Target: a nuclear transport factor 2 family protein from Chryseobacterium.

Target sequence: MKNADTIMIKSVFADNAILQTITKSDVVKTEKLQNFLSSFSKLSKNDADEKIKFEAINIDGNLASVFTPYEFYYKGKFSHCGANSFQLVKQNNVWKIQYLIDTRRTNCNK

Starting nanobody, numbered sequentially along the chain: DVQLQASGGGSVQAGGSLRLSCVASQNTYSLLFVGWYRQVPGSQRERVALIFLGFIYYAGSVEGRFTISRDNAKNSIYLQMNNLKPEDSAVYYCRAITIEYYWGQGTQVTVSS

Computed backbone of the complex, before any changes:
């Protein structure tokens, strides 16, 4: 995920979108969109590099479910991996994130 | 059903530039994924650049040299290819993932040394 600015990133979320992360202790934490955008805005260009795979894509009209295993690199070094689970809606002919939940771990690929 | 037509291929010398265009039959923001793939005959297709929800992903081999963009008013997706190398020679396809099966016709890019 590179070279996107905060204004464009905010526009891809539905107004009432939900962002969550499954923590190490199996607790689901909800994050406010503004906190996510704030963390994103602190990244320098090319500091963050997310490698993703589109493992599952399901579309029914204005609904999509997209599952993306990922690896995250910070300043060229491996940081963590996991998967993103997107529930997307098409509103006014534009796809937006309605729900995003992810996992994060360091024991990856091995 | 989405129709995609790629164009702008051709022959250039190494170090040169080309701009590929892809016209979609509908607004590109209504497509979940839009992007560019390439294939050398006898090899698997390689994802070159992709737009997903405004996020842009490049293959490592083209990062810094290629730029994907889109023009919603023209239902078009572009690939600006700079500093081209012989290994960039391939048939380039634009793709949108709404229902699998759509690769459209490709456009040939040939880079000579």
């Amino acid at each position: 995920m590179k070279n996107a600015d905060t204004i464009m990133i905010k526009s891809v979320f539905a107004d009432n979108a939900i962002l969550q992360t499954i923590t190490k202790s199996d607790v689901v934490k909800t994050e406010k969109l503004q906190n996510f955008l704030s963390s994103f805005s602190k990244l320098s260009k090319n500091d963050a590099d997310e490698k993703i795979k589109f493992e599952a894509i399901n579309i029914d009209g204005n609904l999509a479910s997209v599952f993306t295993p990922y690896e995250f690199y910070y300043k060229g070094k491996f940081s963590h991996c996991g998967a993103n689970s997107f529930q997307l809606v098409k509103q006014n002919n534009v796809w937006k994130i309605q729900y995003l939940i992810d996992t994060r771990r360091t024991n990856c690929n091995k | 059903d989405v129709q995609l037509q790629a164009s702008g291929g051709g022959s250039v010398q190494a170090g040169g530039s080309l701009r590929l265009s892809c016209v979609a039959s509908q607004n590109t923001y209504s497509l979940l994924f839009v992007g560019w793939y390439r294939q050398v005959p006898g090899s698997q297709r390689e994802r070159v650049a992709l737009i997903f929800l405004g996020f842009i992903y490049y293959a490592g081999s083209v990062e810094g040299r290629f730029t994907i963009s889109r023009d919603n008013a023209k239902n078009s997706i572009y690939l600006q290819m700079n500093n081209l190398k012989p290994e960039d020679s391939a048939v380039y396809y634009c793709r949108a993932i709404t229902i699998e099966y759509y690769w459209g016709q490709g456009t040939q890019v040939t880079v000579s040394s």

All structures and binding outcomes here are computed predictions, not measurements.

## Variant 1: Y29Q, F55W, Y57N

With Y29Q, F55W and Y57N in place, the binder is predicted to roughly match its parent, the starting nanobody. In CDR2, W55 trades target M1, I9 and V12 for I52, F86 and I97, while N57 replaces ring packing with a hydrogen bond to the backbone of target I52. Q29 in CDR1 settles against target V94. Gains and losses appear to cancel, and the parent stays.

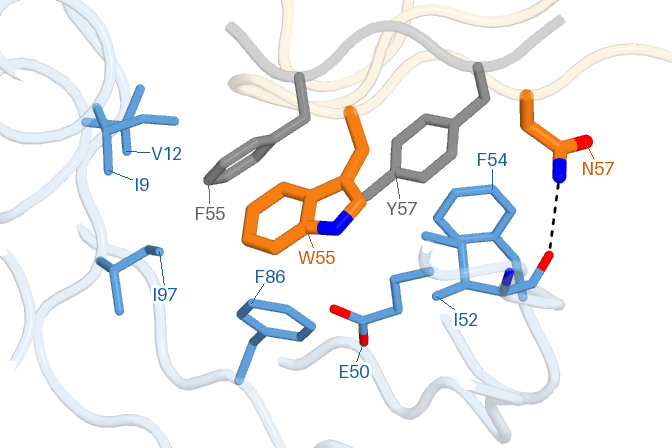
F55W and Y57N near target I9, V12, I52 and F86, with old side chains in gray, new ones in orange and target residues in blue. These views use one predicted model apiece and draw its polar contacts as dashes; a bond that most other predictions lack is treated as absent in the text.

## Variant 2: I97F, T98D

Effect on affinity of I97F and T98D, both in CDR3: little or none expected. F97 shifts from target I57 to I59. Where threonine only grazed the target, D98 forms a salt bridge with target K90 and a hydrogen bond to W95. Binder F55, Y57 and E63 each lose some packing, which may offset that gain. Neither mutation is kept.

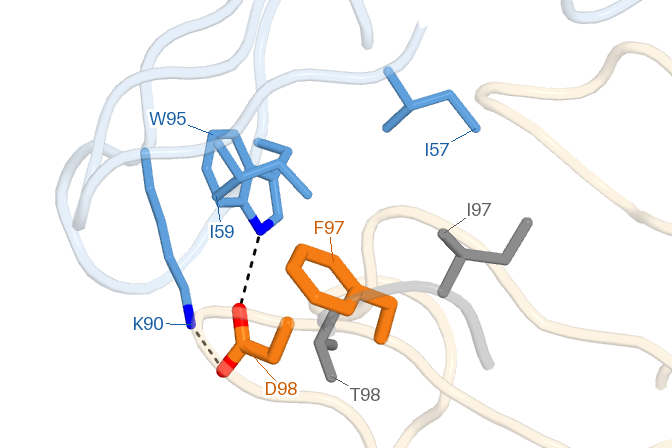
I97F and T98D with target I57, I59, K90 and W95.

## Variant 3: F33T, F55R, Y57S

F33T, F55R and Y57S leave the nanobody a weaker binder by prediction, and it is set aside. The parent's three rings cover largely hydrophobic surface: F33 in CDR1 meets target F54, I57 and V66, while F55 and Y57 reach target M1, I9, V12 and I52. Losing all three at once may cost too much packing, but the variant has no reliable pose to check.

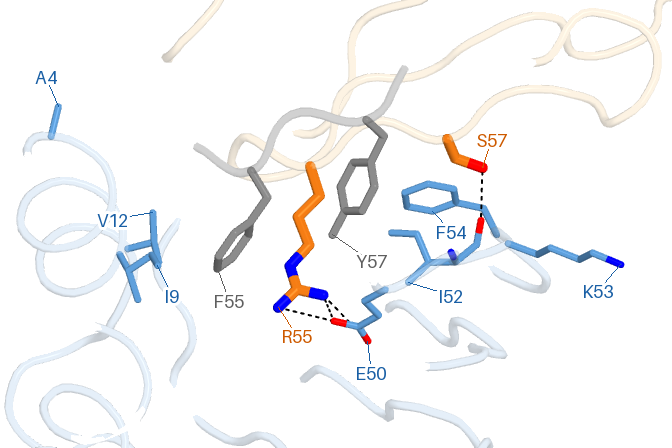
F55R and Y57S with target I9, V12, I52 and F54.

## Variant 4: F55R, I56T, T98G

Predicted affinity for the F55R, I56T, T98G variant stays about the same. R55 only brushes target I9 and F40, and positions 56 and 98 make little contact before or after. Binder Y57 gains target F54, while framework E63 loses its salt bridge to target K2. The ring at 55 seems dispensable here, so F55R alone is unlikely to explain variant 3. The parent is unchanged.

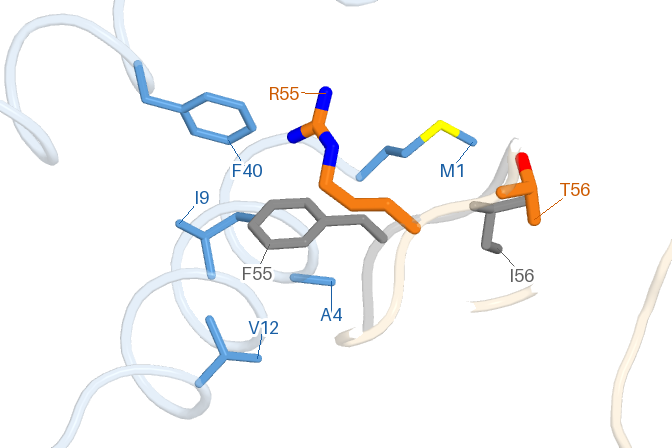
F55R and I56T with target M1, I9, V12 and F40.

## Variant 5: L32Y, Y57V, I97F

Note on L32Y, Y57V and I97F: predicted affinity weakens sharply. In the parent, which is retained, L32 of CDR1 nestles among target I59, L88 and W95, a site that may not accommodate a larger, polar-tipped ring. Y57V also removes a ring from target M1 and I52, whereas I97F was tolerated in variant 2. With no trustworthy pose, the cause remains uncertain.

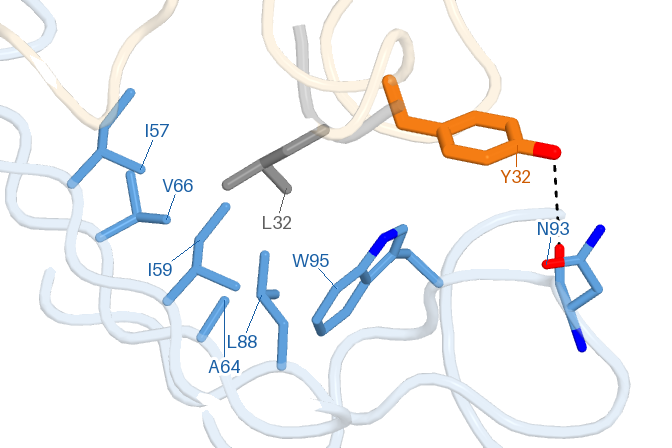
L32Y with target I59, A64, L88 and W95.

## Variant 6: Y29V, S30G, Y57F

Predicted change in binding for Y29V, S30G and Y57F: essentially none. G30 in CDR1 keeps the hydrogen bond to target W95, as a bond made through the backbone needs no serine side chain. V29 stays peripheral, and F57 holds target I52 but lets go of M1. Binder E63 again loses target K2 at no evident cost. Nothing is carried forward.

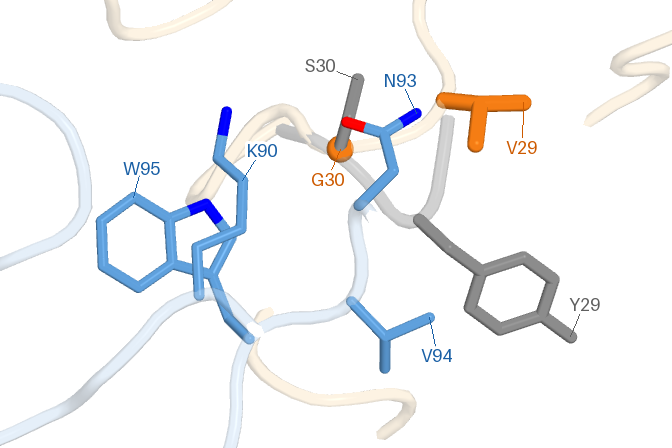
S30G and Y29V with target K90, N93, V94 and W95.

## Variant 7: L31F, F52Y, F55Y

With L31F, F52Y and F55Y in place, the binder is predicted to fall far below the parent and is dropped. L31 in CDR1 only skims target W95, but F52 in CDR2 sits among target F54, V66, F86 and L88. A hydroxyl there could be buried without a partner. That remains a guess, since position 55 gains a hydroxyl too and no dependable pose emerges.

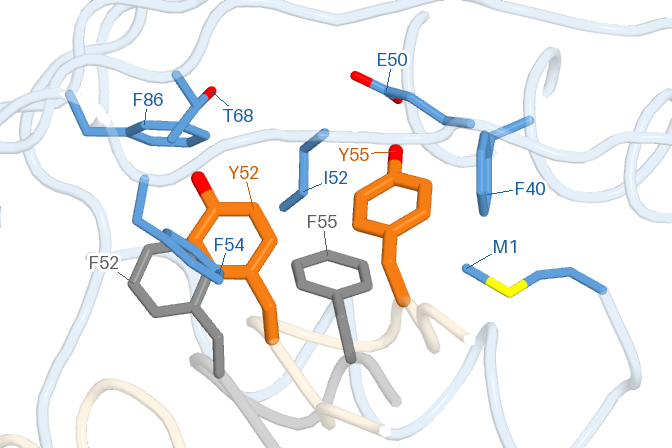
F55Y and F52Y with target M1, I52, F54 and F86.

## Variant 8: G54A, I99P, E100H

Expected effect on affinity of G54A, I99P and E100H: beneficial. In CDR2, glycine hardly reached the target helix, whereas the methyl of A54 rests against target M8. Binder L53 picks up target V12 from F55, and binder Y57 gains target F54. Positions 99 and 100 in CDR3 make no steady contact before or after. A snugger fit against the helix is plausible, though indirect CDR3 effects cannot be excluded. This becomes the parent.

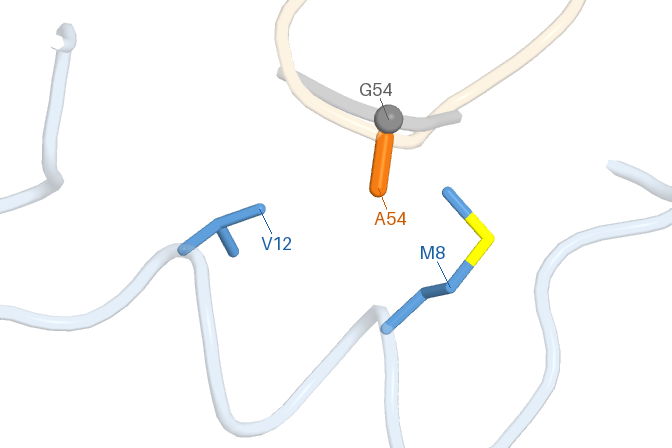
G54A with target M8 and V12.

## Variant 9: I56L, Y57F

I56L and Y57F leave the nanobody about as good a binder in the prediction. Position 56 in CDR2 still only grazes the target's N-terminus. F57 retains target I52 and F54 while losing M1, which suggests that the tyrosine hydroxyl adds little. The parent stays.

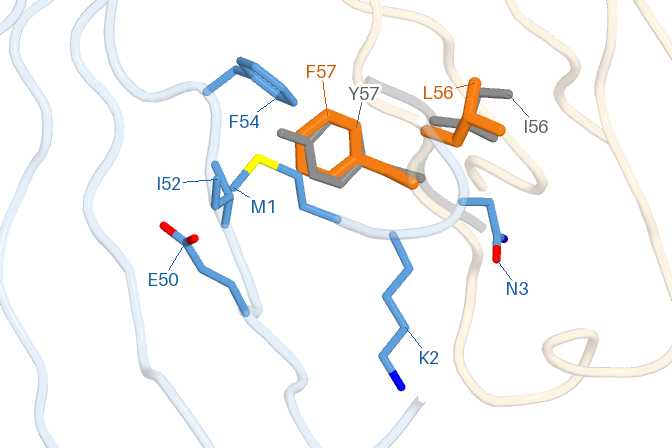
Y57F and I56L with target M1, K2, I52 and F54.

## Variant 10: Y29Q, L31F, T98D

Predicted affinity for the Y29Q, L31F, T98D variant goes up. Q29 and F31 remain marginal contacts near target W95. Unlike the threonine, D98 engages the target, pairing its charge with K90 and both hydrogen-bonding to and leaning on W95. Binder S30 adds a backbone hydrogen bond to target K90, and binder L32 swaps target L88 for A64. D98 looks the likeliest contributor, although it brought no net gain alongside I97F in variant 2. All three mutations join the parent.

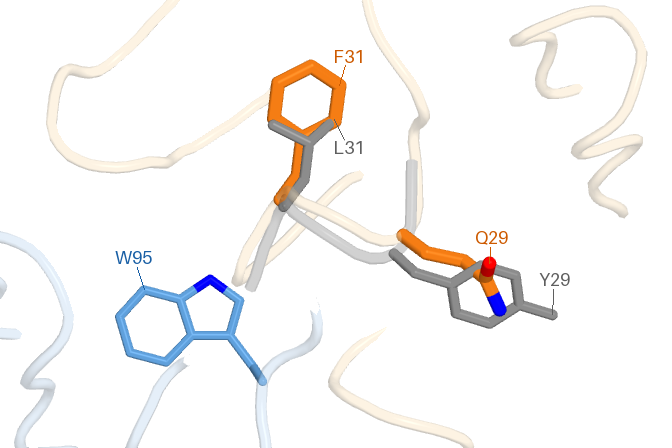
Y29Q and L31F with target W95.

## Variant 11: L32I, L53Y, Y57F

Note on L32I, L53Y and Y57F: modelled affinity drops steeply. I32 loses target A64, and F57 loses target I52. Y53 in CDR2 keeps the leucine's partners, target V12, L88, W95 and I97, and adds a hydrogen bond to the W95 backbone. However, binder S30 loses its bond to target K90, and D98 no longer leans on target W95. Since Y57F was tolerated before, altered shape at 32 or 53 is the likelier cause. The variant is discarded.

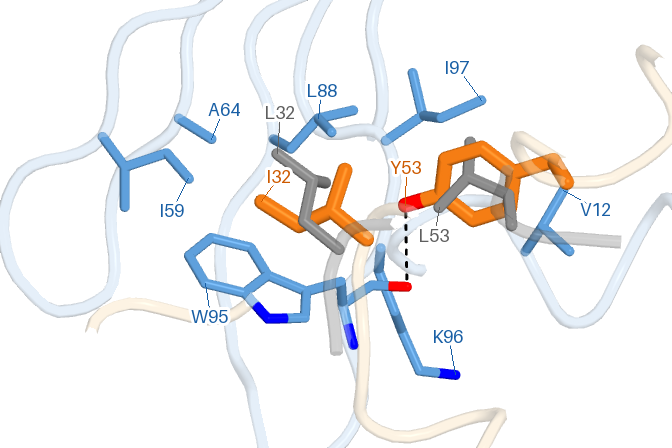
L53Y and L32I with target V12, I59, A64, L88, W95 and I97.

## Variant 12: F33Q, Y101V

Predicted change in binding for F33Q and Y101V: an increase. Q33 gives up the ring's packing against target F54, I57 and V66, and position 101 in CDR3 has no steady contact either way. Two hydrogen bonds appear elsewhere, from framework R47 to the backbone of target I52 and from the binder's A54 backbone to target N3. The binder may seat itself slightly differently, but the mutated residues' own contacts do not explain the gain. Both mutations are carried forward.

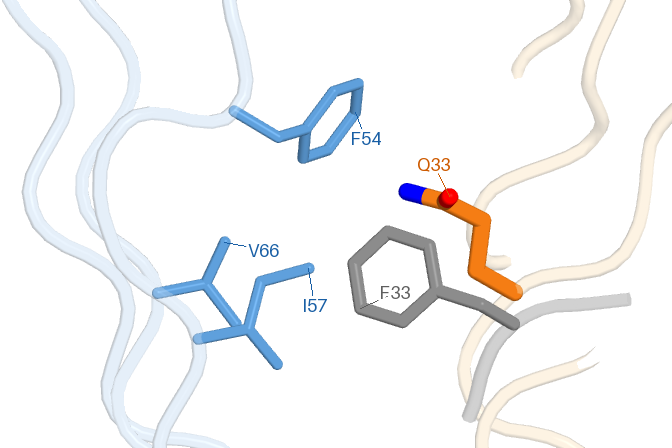
F33Q with target F54, I57 and V66.

## Variant 13: L53D, F55Y, P99R

With L53D, F55Y and P99R in place, the binder is predicted to underperform the parent by a wide margin. D53 puts a charge against target V12 and loses target W95 and I97. Y55 moves from target M1 and I9 to E50, I52 and F86. R99 leaves target I59 and hydrogen-bonds to N62, but lies near the like-charged K90. Either new charge could be costly, and the parent is retained.

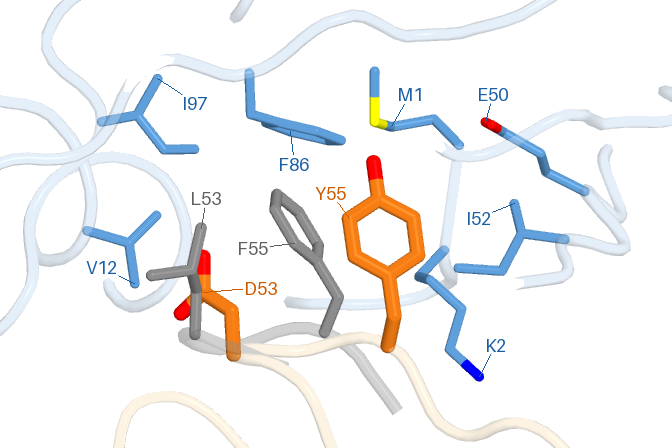
F55Y and L53D with target V12, E50, I52, F86 and I97.

## Variant 14: S30N, F52W, Y57W

Expected effect on affinity of S30N, F52W and Y57W: strongly detrimental. N30 touches target N93 but loses the backbone hydrogen bonds to K90 and W95. W52 loses target L88, and W57 slips off target E50 and scarcely reaches I52. Both hydrogen bonds gained in variant 12 disappear. The larger rings may prevent close seating, though the CDR1 losses could matter as much. None of these is kept.

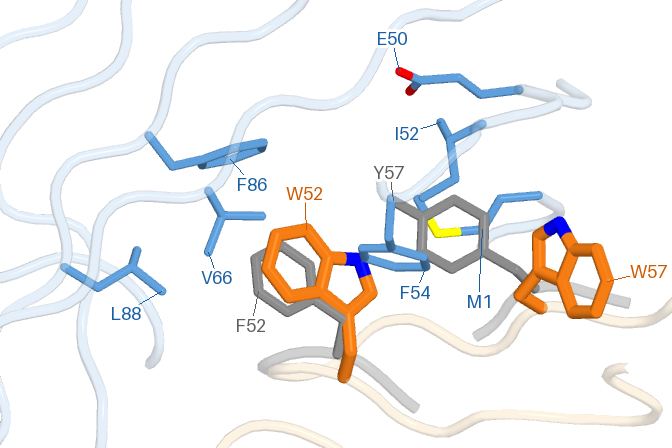
F52W and Y57W with target I52, F54, V66, F86 and L88.

## Variant 15: F55W, Y57N

F55W and Y57N leave the nanobody a comparable binder by prediction. W55 gives up target I9 but spreads across M1, E50, I52, F86 and I97, hydrogen-bonding to E50. N57 bonds to the backbone of target I52, while binder R47 and A54 lose their hydrogen bonds. As in variant 1, this looks like an even trade, and the parent stays.

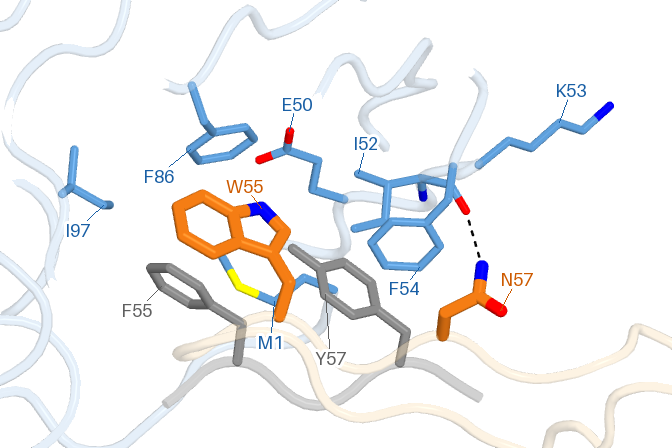
F55W and Y57N with target M1, E50, I52, F54 and F86.

## Variant 16: L50Y, D98H

Predicted affinity for the L50Y, D98H variant goes down sharply, and it is not kept. Y50 in CDR2 meets target F54 just as leucine did. H98, lacking the negative charge, loses the salt bridge to target K90 and the contacts with W95. Binder S30 also loses its bond to target K90. This supports a role for D98, although the extra bulk at 50 may share the cost.

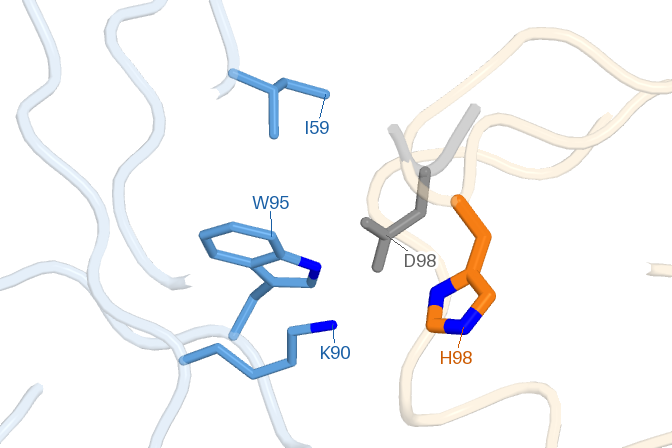
D98H with target I59, K90 and W95.

## Variant 17: F52S, Y58R, D98M

Note on F52S, Y58R and D98M: computed affinity is much weaker. The binder adopts a different pose, in which S52 touches target I52 instead of F54, V66, F86 and L88. M98 cannot form the salt bridge, and R58 in CDR2 loses a faint contact with target K2. Removing a hydrophobic anchor and a charge pair together probably undoes the original fit. The parent stands.

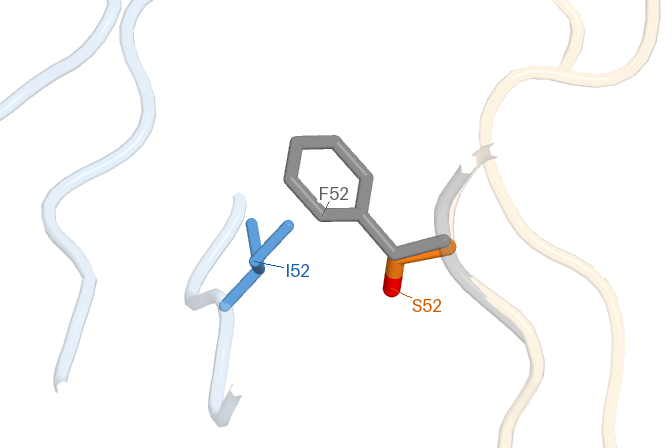
F52S near target I52, with the old binder laid onto the new pose.

## Variant 18: Q33T, F52L, A54I

Predicted change in binding for Q33T, F52L and A54I: a decrease. L52 keeps target F54 and V66 but no longer reaches F86 or L88. I54 trades target M8 and the backbone bond to N3 for I9 and V12, while binder L53 loses target V12. T33 stays marginal. A less filled site at 52 and crowding at 54 are both plausible causes, and the parent is kept.

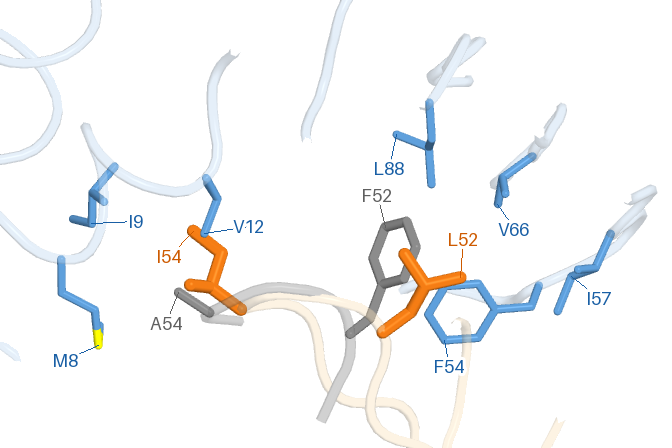
F52L and A54I with target M8, I9, V12, F54, V66 and L88.

## What this target wants

The best design is variant 12, carrying Y29Q, L31F, F33Q, G54A, T98D, I99P, E100H and Y101V. It has a confidently modelled interface and is predicted to bind far better than the starting nanobody.

Final sequence: DVQLQASGGGSVQAGGSLRLSCVASQNTQSFLQVGWYRQVPGSQRERVALIFLAFIYYAGSVEGRFTISRDNAKNSIYLQMNNLKPEDSAVYYCRAIDPHVYWGQGTQVTVSS

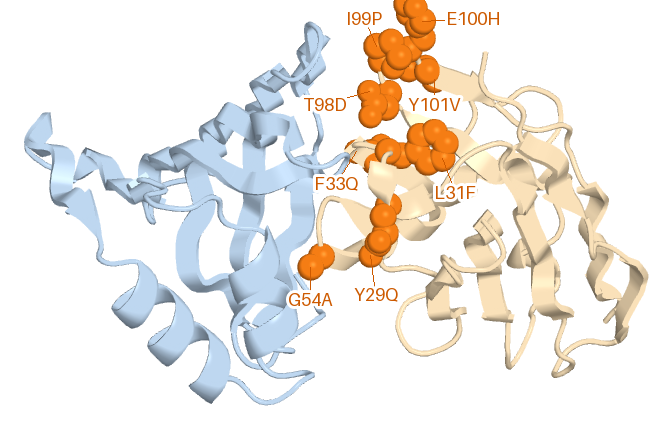
The final complex, with the target in pale blue, the binder in pale orange and side chains that differ from the start as orange spheres.

The predictions favor closely fitted hydrophobic side chains at the core: binder F52 against target F54, V66, F86 and L88, binder L53 against target V12, W95 and I97, and binder L32 against target I59, A64 and W95. Every variant altering one of these three fares worse, though always with other mutations present.

Around that core, they favor a small alanine at binder 54 beside target M8, an aspartate at 98 for target K90 and W95, and a backbone at 30 placed to hydrogen-bond with the same pair. Binder 33 does well as glutamine, and positions 29 and 55 to 57 accept several substitutions, although tyrosine at 55 and serine, valine or tryptophan at 57 appear only in variants predicted to be weaker.

The changes to avoid, on these predictions, are resizing or reshaping the core side chains, putting charge or hydroxyls into their hydrophobic sites, and removing the acid or adding positive charge near target K90.